# Changes to a nanobody against a Treponema UPF0033 domain-containing protein

Target, a UPF0033 domain-containing protein from Treponema (possibly one domain of it): MEDYTVDARGLSCPEPVVRTKKAFDAHQNFTVLVDNETSKENVIRFCDKMKAKTAVSADGSDWKISVSK

Starting nanobody, numbered sequentially rather than by an antibody scheme: EVQLVESGGGVVQPGGSLRLSCAASGFTSTPELMHWYRQAAGIERELIASILNDGYTSYVDSVKGRFTISRDNSENTMYLQMNSLRAEDTGLYYCAAYARPSPYSPDYSWYWGQGTLVTVSS

Here is the predicted structure of the unmutated complex.
Amino acid sequence: MEDYTVDARGLSCPEPVVRTKKAFDAHQNFTVLVDNETSKENVIRFCDKMKAKTAVSADGSDWKISVSK
Amino acid sequence: EVQLVESGGGVVQPGGSLRLSCAASGFTSTPELMHWYRQAAGIERELIASILNDGYTSYVDSVKGRFTISRDNSENTMYLQMNSLRAEDTGLYYCAAYARPSPYSPDYSWYWGQGTLVTVSS
């Protein structure tokens, strides 16, 4: 399993989705770190449109979004 | 009002070419991410090509080398050049954009066109 992480904490629209798209094209599995609910929802929504599986877990005030194609 | 309008679909023989257009009308900012999807009868819509505002492009394997996505930001239009068309390329082709409709909106959303039909048959 590839271990790739996209750190999108501290970023605002549209950057979390942009970085997720680029990771999606390069990796079968990866994690996205976000620090606000808007970024979390937008990344999840993007992954759903791409028919990717996501698992979300909290990490303090941040979220980890595990993505598998 | 904002909208995406596809055009350029039609009937073509195998091995032929078509160029699809997607006009992004009414947007006050350039869409950040634009996609082409296609949908064959009885199958869910599939992503086939993507282009970002910075020029990044990507394709699914089944169209690599045959299809080229591009955009003209001065005309706010995205294109899909389809060469070496095959029967399995038949379907409705949709454009989609991840964009903010106006400067007064803090949120980006997905927008979809209505689709343009491509039929590849002898």

All structures and binding changes described here were predicted by computation, not measured.

## Mutant 1: Leu52 to Gly

The binder's Leu52, in the CDR2 loop, became Gly. Its contacts were unknown, because the starting design could not be placed reliably on the target. Predicted binding was weaker. The mutant's placement was also uncertain, leaving no structural explanation.

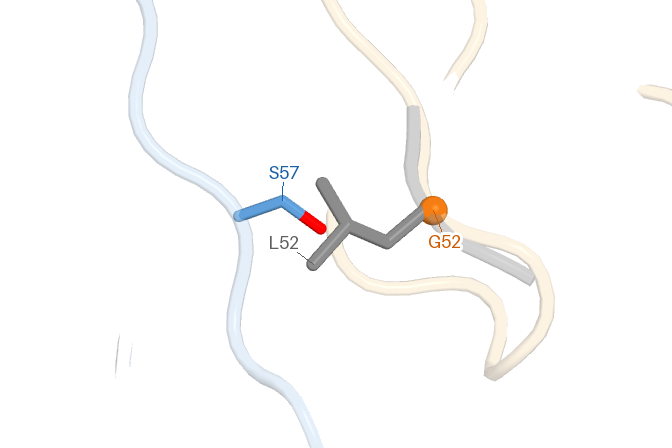
Leu52 to Gly near target Ser57, with the old side chain in gray, the new residue in orange and the target in blue. Only one of the repeated predictions is pictured each time, with dashes for its possible hydrogen bonds; the discussion ignores those that don't recur across predictions.

## Mutant 2: Tyr98 to Pro

Pro replaced the starting binder's Tyr98, a CDR3 residue with no known partners. This weakened predicted binding. Proline restricts the backbone, but without a trustworthy model of the complex the cause remained open.

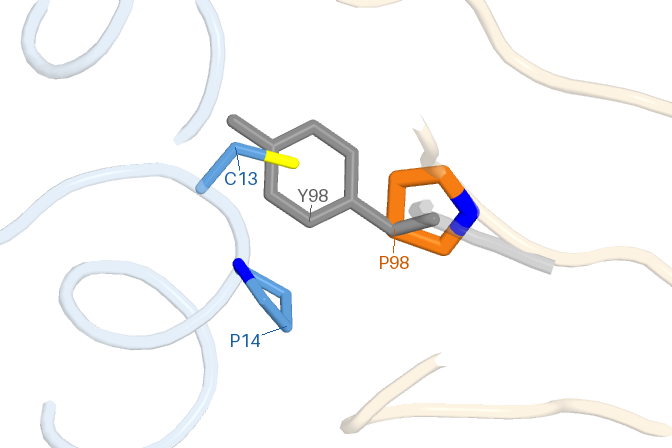
Tyr98 to Pro, with target Cys13 and Pro14.

## Mutant 3: Tyr56 to Glu

In the starting binder's CDR2, Tyr56, its contacts likewise unknown, became negatively charged Glu. Binding was predicted to be weaker, again with no dependable structure to say why.

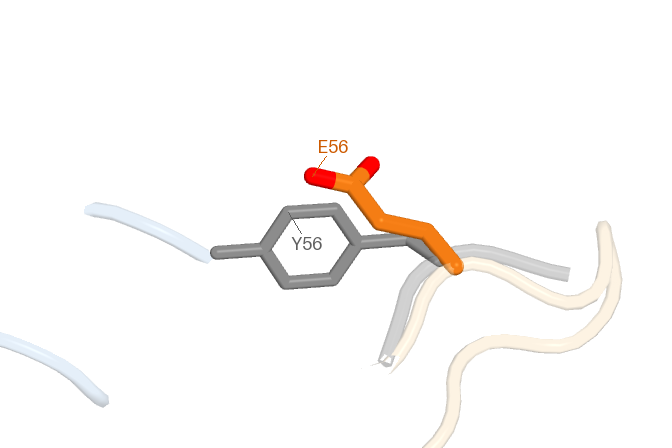
Tyr56 to Glu, with no target residue close enough to draw.

## Mutant 4: Tyr98 to Phe

Changing the binder's Tyr98 to Phe removed only a hydroxyl from a ring whose surroundings were undefined. Predicted binding was far stronger, and this became the best design so far. The nanobody now had a credible position, with Phe98 against the target's helical residues Val17, Asn42, Arg45 and Phe46. The site probably suited a nonpolar ring, whereas burying a hydroxyl without a hydrogen-bond partner would be costly.

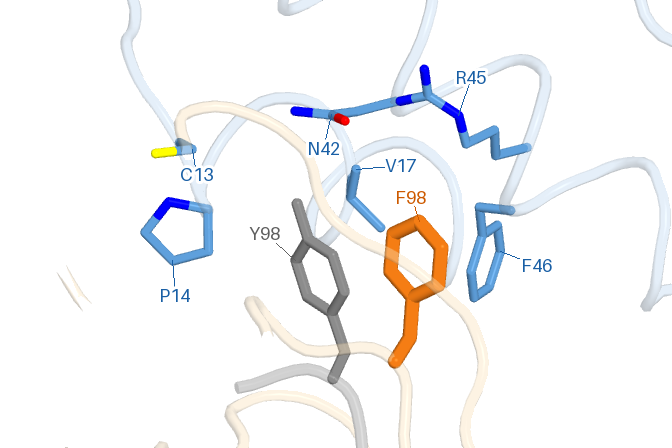
Tyr98 to Phe among target Val17, Asn42, Arg45 and Phe46.

## Mutant 5: Tyr56 to Phe and Phe98 to Arg

The binder's Tyr56, which lay against target Lys22 and Asp25 and hydrogen-bonded to the latter, became Phe. Its Phe98, nestled among target Val17, Asn42, Arg45 and Phe46, became Arg. Together they made predicted binding far weaker, and the placement became uncertain. A positive charge beside target Arg45 or the missing hydroxyl at binder position 56 could have been responsible.

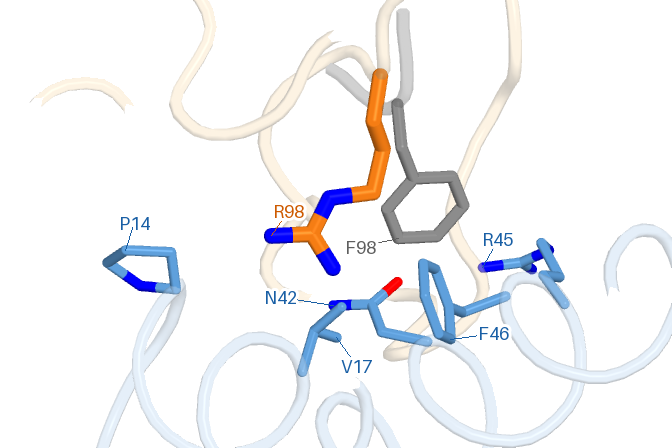
Phe98 to Arg, with target Val17, Arg45 and Phe46.

## Mutant 6: Asp107 to Ser

Ser replaced the binder's Asp107, a CDR3 residue that rested against target Arg45 and formed a salt bridge with it. Predicted binding was essentially unchanged, and Asp was kept. Ser only grazed target Thr38, Asn42 and Arg45. The bridge apparently added little, perhaps because pairing charges also costs them favorable interactions with water.

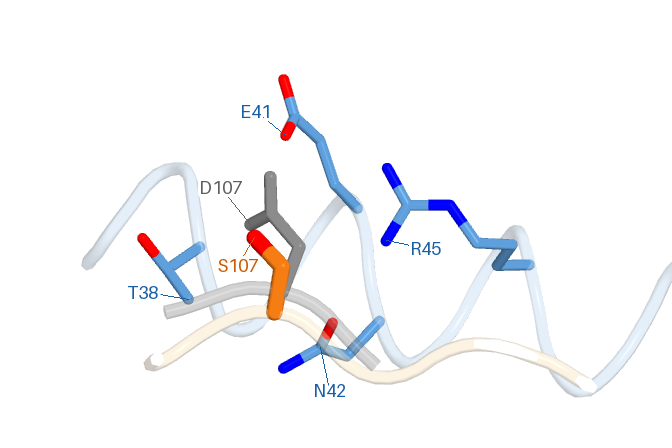
Asp107 to Ser near target Thr38, Asn42 and Arg45.

## Mutant 7: Leu52 to Gly, with Phe98 present

Leu52 again became Gly, now in the binder carrying Phe98, where the leucine touched target Lys21 and Lys22. Predicted binding fell sharply, and no reliable arrangement emerged. Lysine has a hydrocarbon stem that leucine can cover, so Gly probably gave up that packing and may also have loosened the loop.

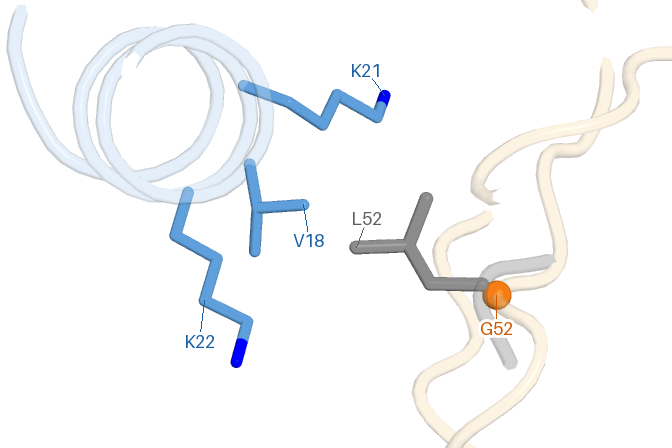
Leu52 to Gly beside target Val18, Lys21 and Lys22.

## Mutant 8: Tyr56 to Phe and Phe98 to Asn

This mutant paired Phe in place of binder Tyr56, the hydrogen-bond partner of target Asp25, with Asn in place of binder Phe98, the ring beside target Val17 and Phe46. Binding was predicted to be much weaker, with no dependable placement. Small, polar Asn plausibly made a poor substitute for the ring, but Tyr56 to Phe was never tested alone, so the effects could not be separated.

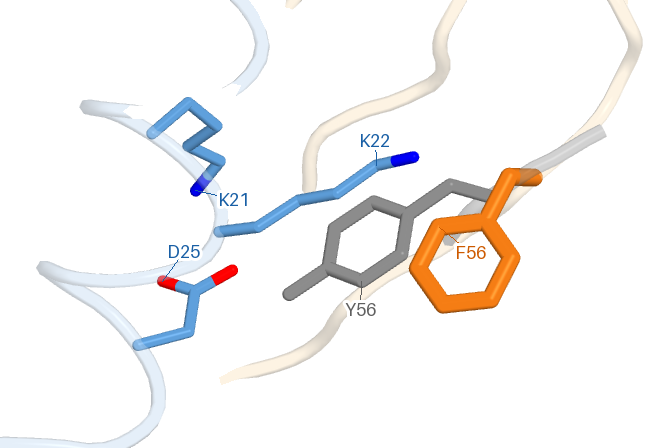
Tyr56 to Phe, with target Lys21, Lys22 and Asp25.

## Mutant 9: Trp110 to Tyr

The binder's Trp110, in CDR3, became Tyr. It had hydrogen-bonded to the backbone of target Arg45 and leaned on target Phe46, Lys49 and Met50. Predicted binding weakened. Tyr still reached Phe46 and Lys49 but lost Met50 and the hydrogen bond. Binder Leu33, Leu52 and Phe98 also lost contact with target Val17, Lys21 and Phe46, respectively, suggesting that the smaller ring altered how the nanobody sat.

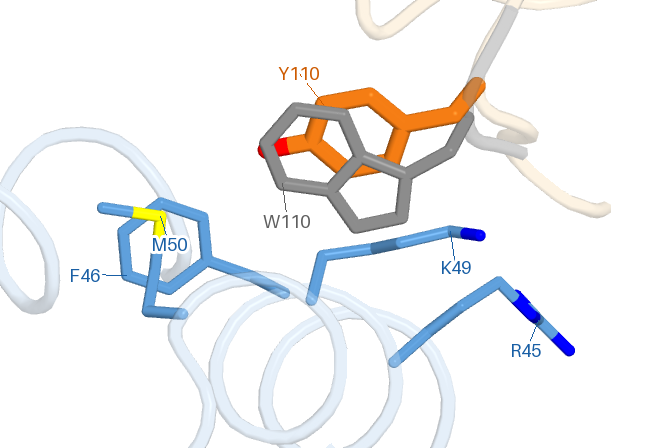
Trp110 to Tyr beside target Arg45, Phe46, Lys49 and Met50.

## Mutant 10: Asp54 to Glu

Asp54, in the binder's CDR2, formed a salt bridge with target Lys22 and was lengthened to Glu. The result was weaker predicted binding. The bridge survived, but binder Leu33 parted from target Val17, and binder Leu52 from target Lys21. Accommodating the extra carbon may have displaced neighboring packing.

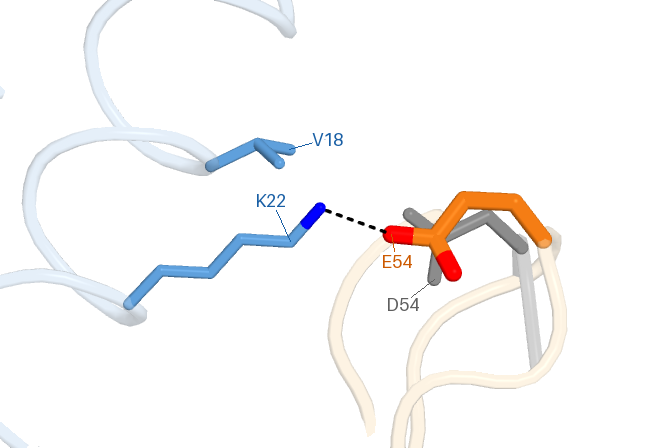
Asp54 to Glu near target Val18 and Lys22.

## Mutant 11: Ser58 to Pro

Pro replaced the binder's Ser58, a CDR2 residue hydrogen-bonded to target Lys21 and Asp25. Predicted binding was far weaker, and the complex could not be modelled with confidence. Proline lacks both a hydroxyl and a backbone NH, so it probably could not sustain those bonds.

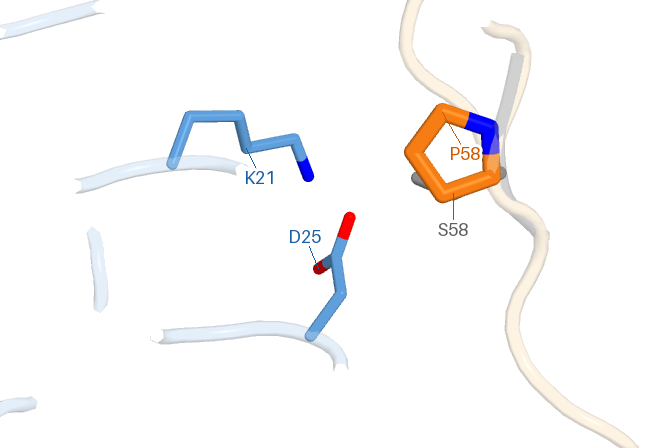
Ser58 to Pro, with target Lys21 and Asp25.

## Mutant 12: Phe98 to Val

The binder's Phe98, in contact with target Val17, Asn42, Arg45 and Phe46, became Val. This greatly weakened predicted binding and left the placement unresolved. Nonpolar character alone seemed insufficient: taken with Tyr and Pro, the result suggested a need for a large ring without a polar tip.

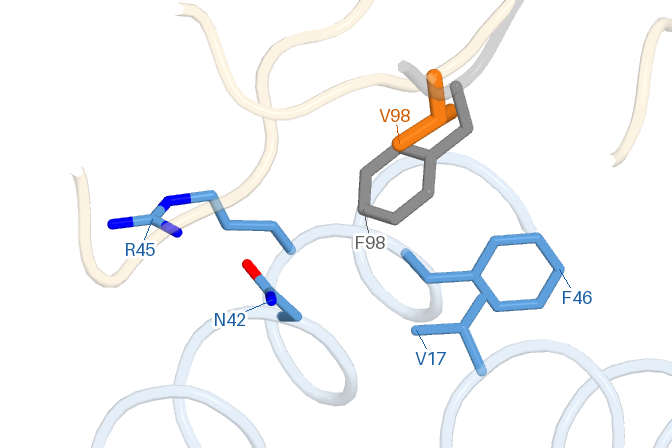
Phe98 to Val among target Val17, Asn42, Arg45 and Phe46.

## Mutant 13: Ser50 to Tyr and Pro106 to Ile

The binder's Ser50, in CDR2 and hydrogen-bonded to target Lys21, became Tyr. Its Pro106, in CDR3 and just brushing target Thr38 and Asn42, became Ile. Predicted binding was much weaker, with no reliable structure. Tyr may have crowded Lys21, or Ile may have reshaped CDR3; neither change was isolated.

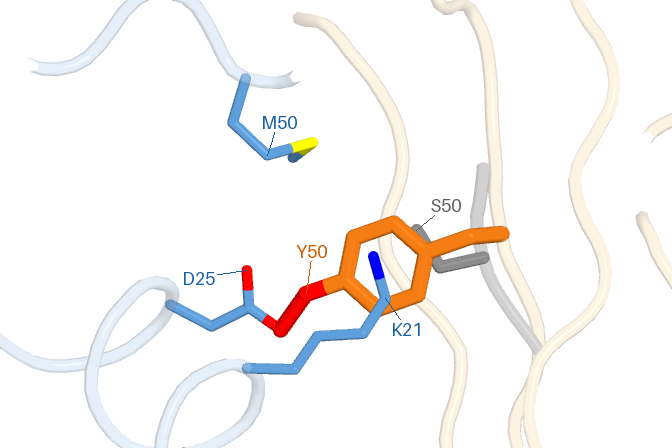
Ser50 to Tyr near target Lys21, Asp25 and Met50.

## Mutant 14: Pro106 to Gln and Tyr108 to Leu

In the binder's CDR3, Gln replaced Pro106, which skimmed target Thr38 and Asn42, and Leu replaced Tyr108. That tyrosine had touched target Cys13, Pro14 and Asn42, with its backbone hydrogen-bonded to Asn42. Predicted binding was stronger, and both changes entered the best design so far.

Gln106 met target Cys13 and made a backbone hydrogen bond to Asn42. Leu108 fitted against target Cys13, Val17 and Asn42, with backbone bonds to Asn42 and Arg45. Binder Arg100 also gained packing and a hydrogen bond at target Cys13, although binder Leu33 lost target Phe46 and binder Trp110 lost target Met50. The loop probably settled more snugly, but neither change could be credited alone.

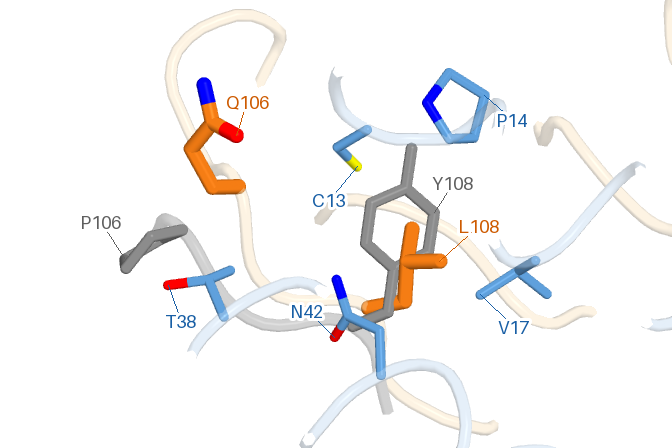
Pro106 to Gln and Tyr108 to Leu, with target Cys13, Val17 and Asn42.

## Mutant 15: Ser58 to Arg

The binder's Ser58, still hydrogen-bonded to target Lys21 and Asp25, became Arg. Far weaker predicted binding followed, without a credible placement. Although Arg can pair with aspartate, its bulk and its charge near Lys21 probably counted against it. Like the Pro result, this pointed to a small hydrogen-bonding residue.

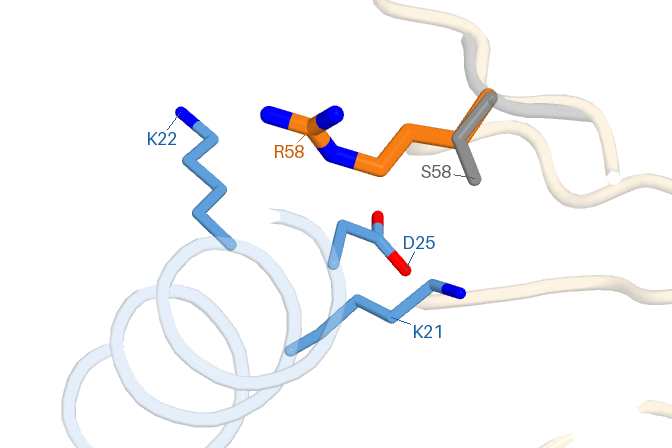
Ser58 to Arg beside target Lys21, Lys22 and Asp25.

## Mutant 16: Leu33 to Phe

Phe replaced the binder's Leu33, a CDR1 residue touching target Val17 and Lys21. Predicted binding strengthened, making this the best design so far. The ring lay across target Pro14, Val17 and Val18, a nonpolar patch that it probably covered better than Leu. In addition, Tyr37 of the binder's framework gained a hydrogen bond to the backbone of target Lys49, and binder Trp110 gained packing against target Arg45.

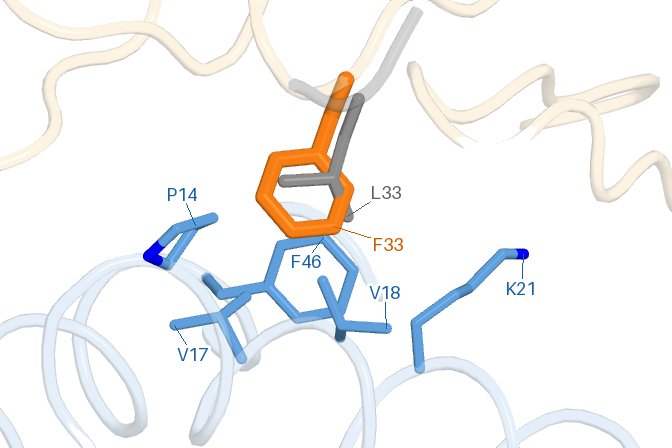
Leu33 to Phe near target Pro14, Val17, Val18 and Lys21.

## Mutant 17: Trp110 to Asp

Asp replaced the binder's Trp110, which covered target Arg45, Phe46 and Lys49 and bonded to the Arg45 backbone. Binding was predicted to be far weaker. Asp touched only Lys49, forming a salt bridge, while binder Tyr37 and Trp112 lost their hold on that lysine. As with Tyr, the likely problem was losing tryptophan's broad surface and hydrogen bond, for which a charge pair did not compensate.

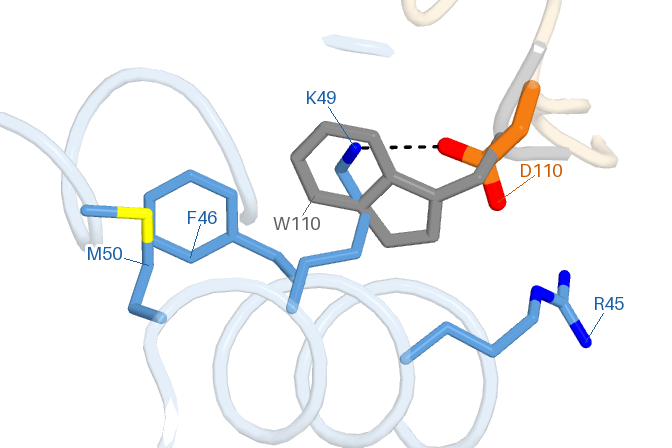
Trp110 to Asp, with target Arg45, Phe46 and Lys49.

## Mutant 18: Asp54 to Gln

The binder's Asp54, salt-bridged to target Lys22, became neutral Gln. Predicted binding dropped steeply, and the placement became doubtful. Similarly sized Glu had cost less in an earlier design, which suggested that the negative charge mattered.

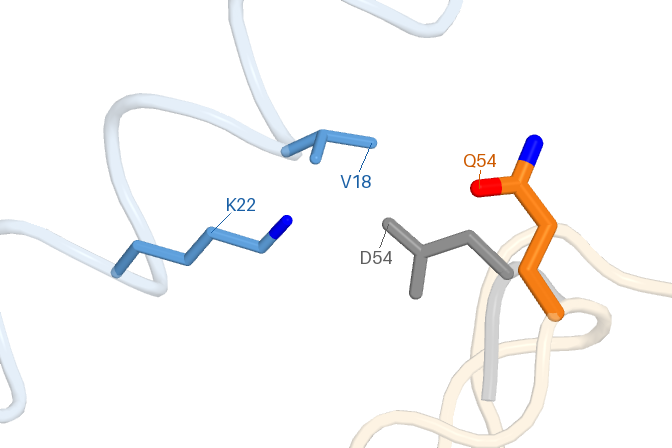
Asp54 to Gln beside target Val18 and Lys22.

## Mutant 19: Asp54 to Ser

The same partner of target Lys22, binder Asp54, became the smaller Ser. Predicted binding was again far weaker, with no trustworthy arrangement. Taken together, Glu, Gln and Ser implied that this position needed both a negative charge and a short reach.

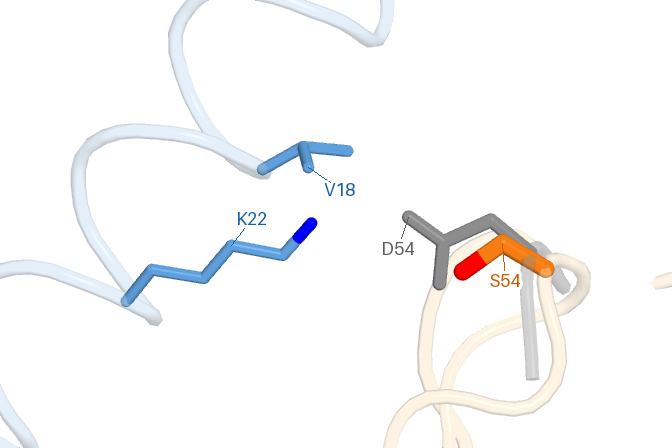
Asp54 to Ser, with target Val18 and Lys22.

## The best design and what the target wanted

Mutant 16 was the best overall, with far stronger predicted binding than the start and a confidently modelled interface. It carried Leu33 to Phe, Tyr98 to Phe, Pro106 to Gln and Tyr108 to Leu.

Final sequence: EVQLVESGGGVVQPGGSLRLSCAASGFTSTPEFMHWYRQAAGIERELIASILNDGYTSYVDSVKGRFTISRDNSENTMYLQMNSLRAEDTGLYYCAAFARPSPYSQDLSWYWGQGTLVTVSS

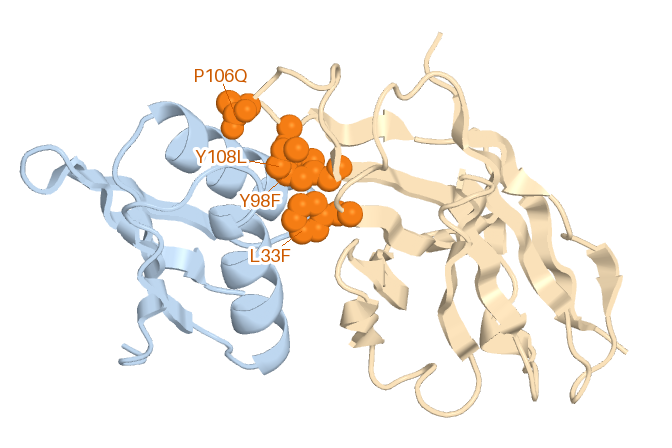
The final complex, with the target in pale blue, the binder in pale orange and side chains that differ from the start as orange spheres.

The predictions favored large aromatic side chains against the target's helices: binder Phe98 beside target Val17, Arg45 and Phe46, binder Phe33 over target Pro14, Val17 and Val18, and binder Trp110 along target Arg45, Phe46 and Lys49. They also favored binder Gln106 and Leu108 as a pair, touching target Cys13 and offering backbone hydrogen bonds to target Asn42.

Facing target Lys21, Lys22 and Asp25, the preferred CDR2 had nonpolar Leu52, short acidic Asp54 and small hydrogen-bonding Ser58. It also retained Ser50 and Tyr56, though the value of their hydroxyls was never isolated. Salt bridges were not equally useful, since binder Asp107 could become Ser at no clear predicted cost while Asp54 could not.

In the binder, the predictions argued against a smaller or more polar residue at 98, shrinking Trp110, stripping Leu52 of its side chain, neutralizing or lengthening Asp54, and placing proline or a bulky positive residue at 58.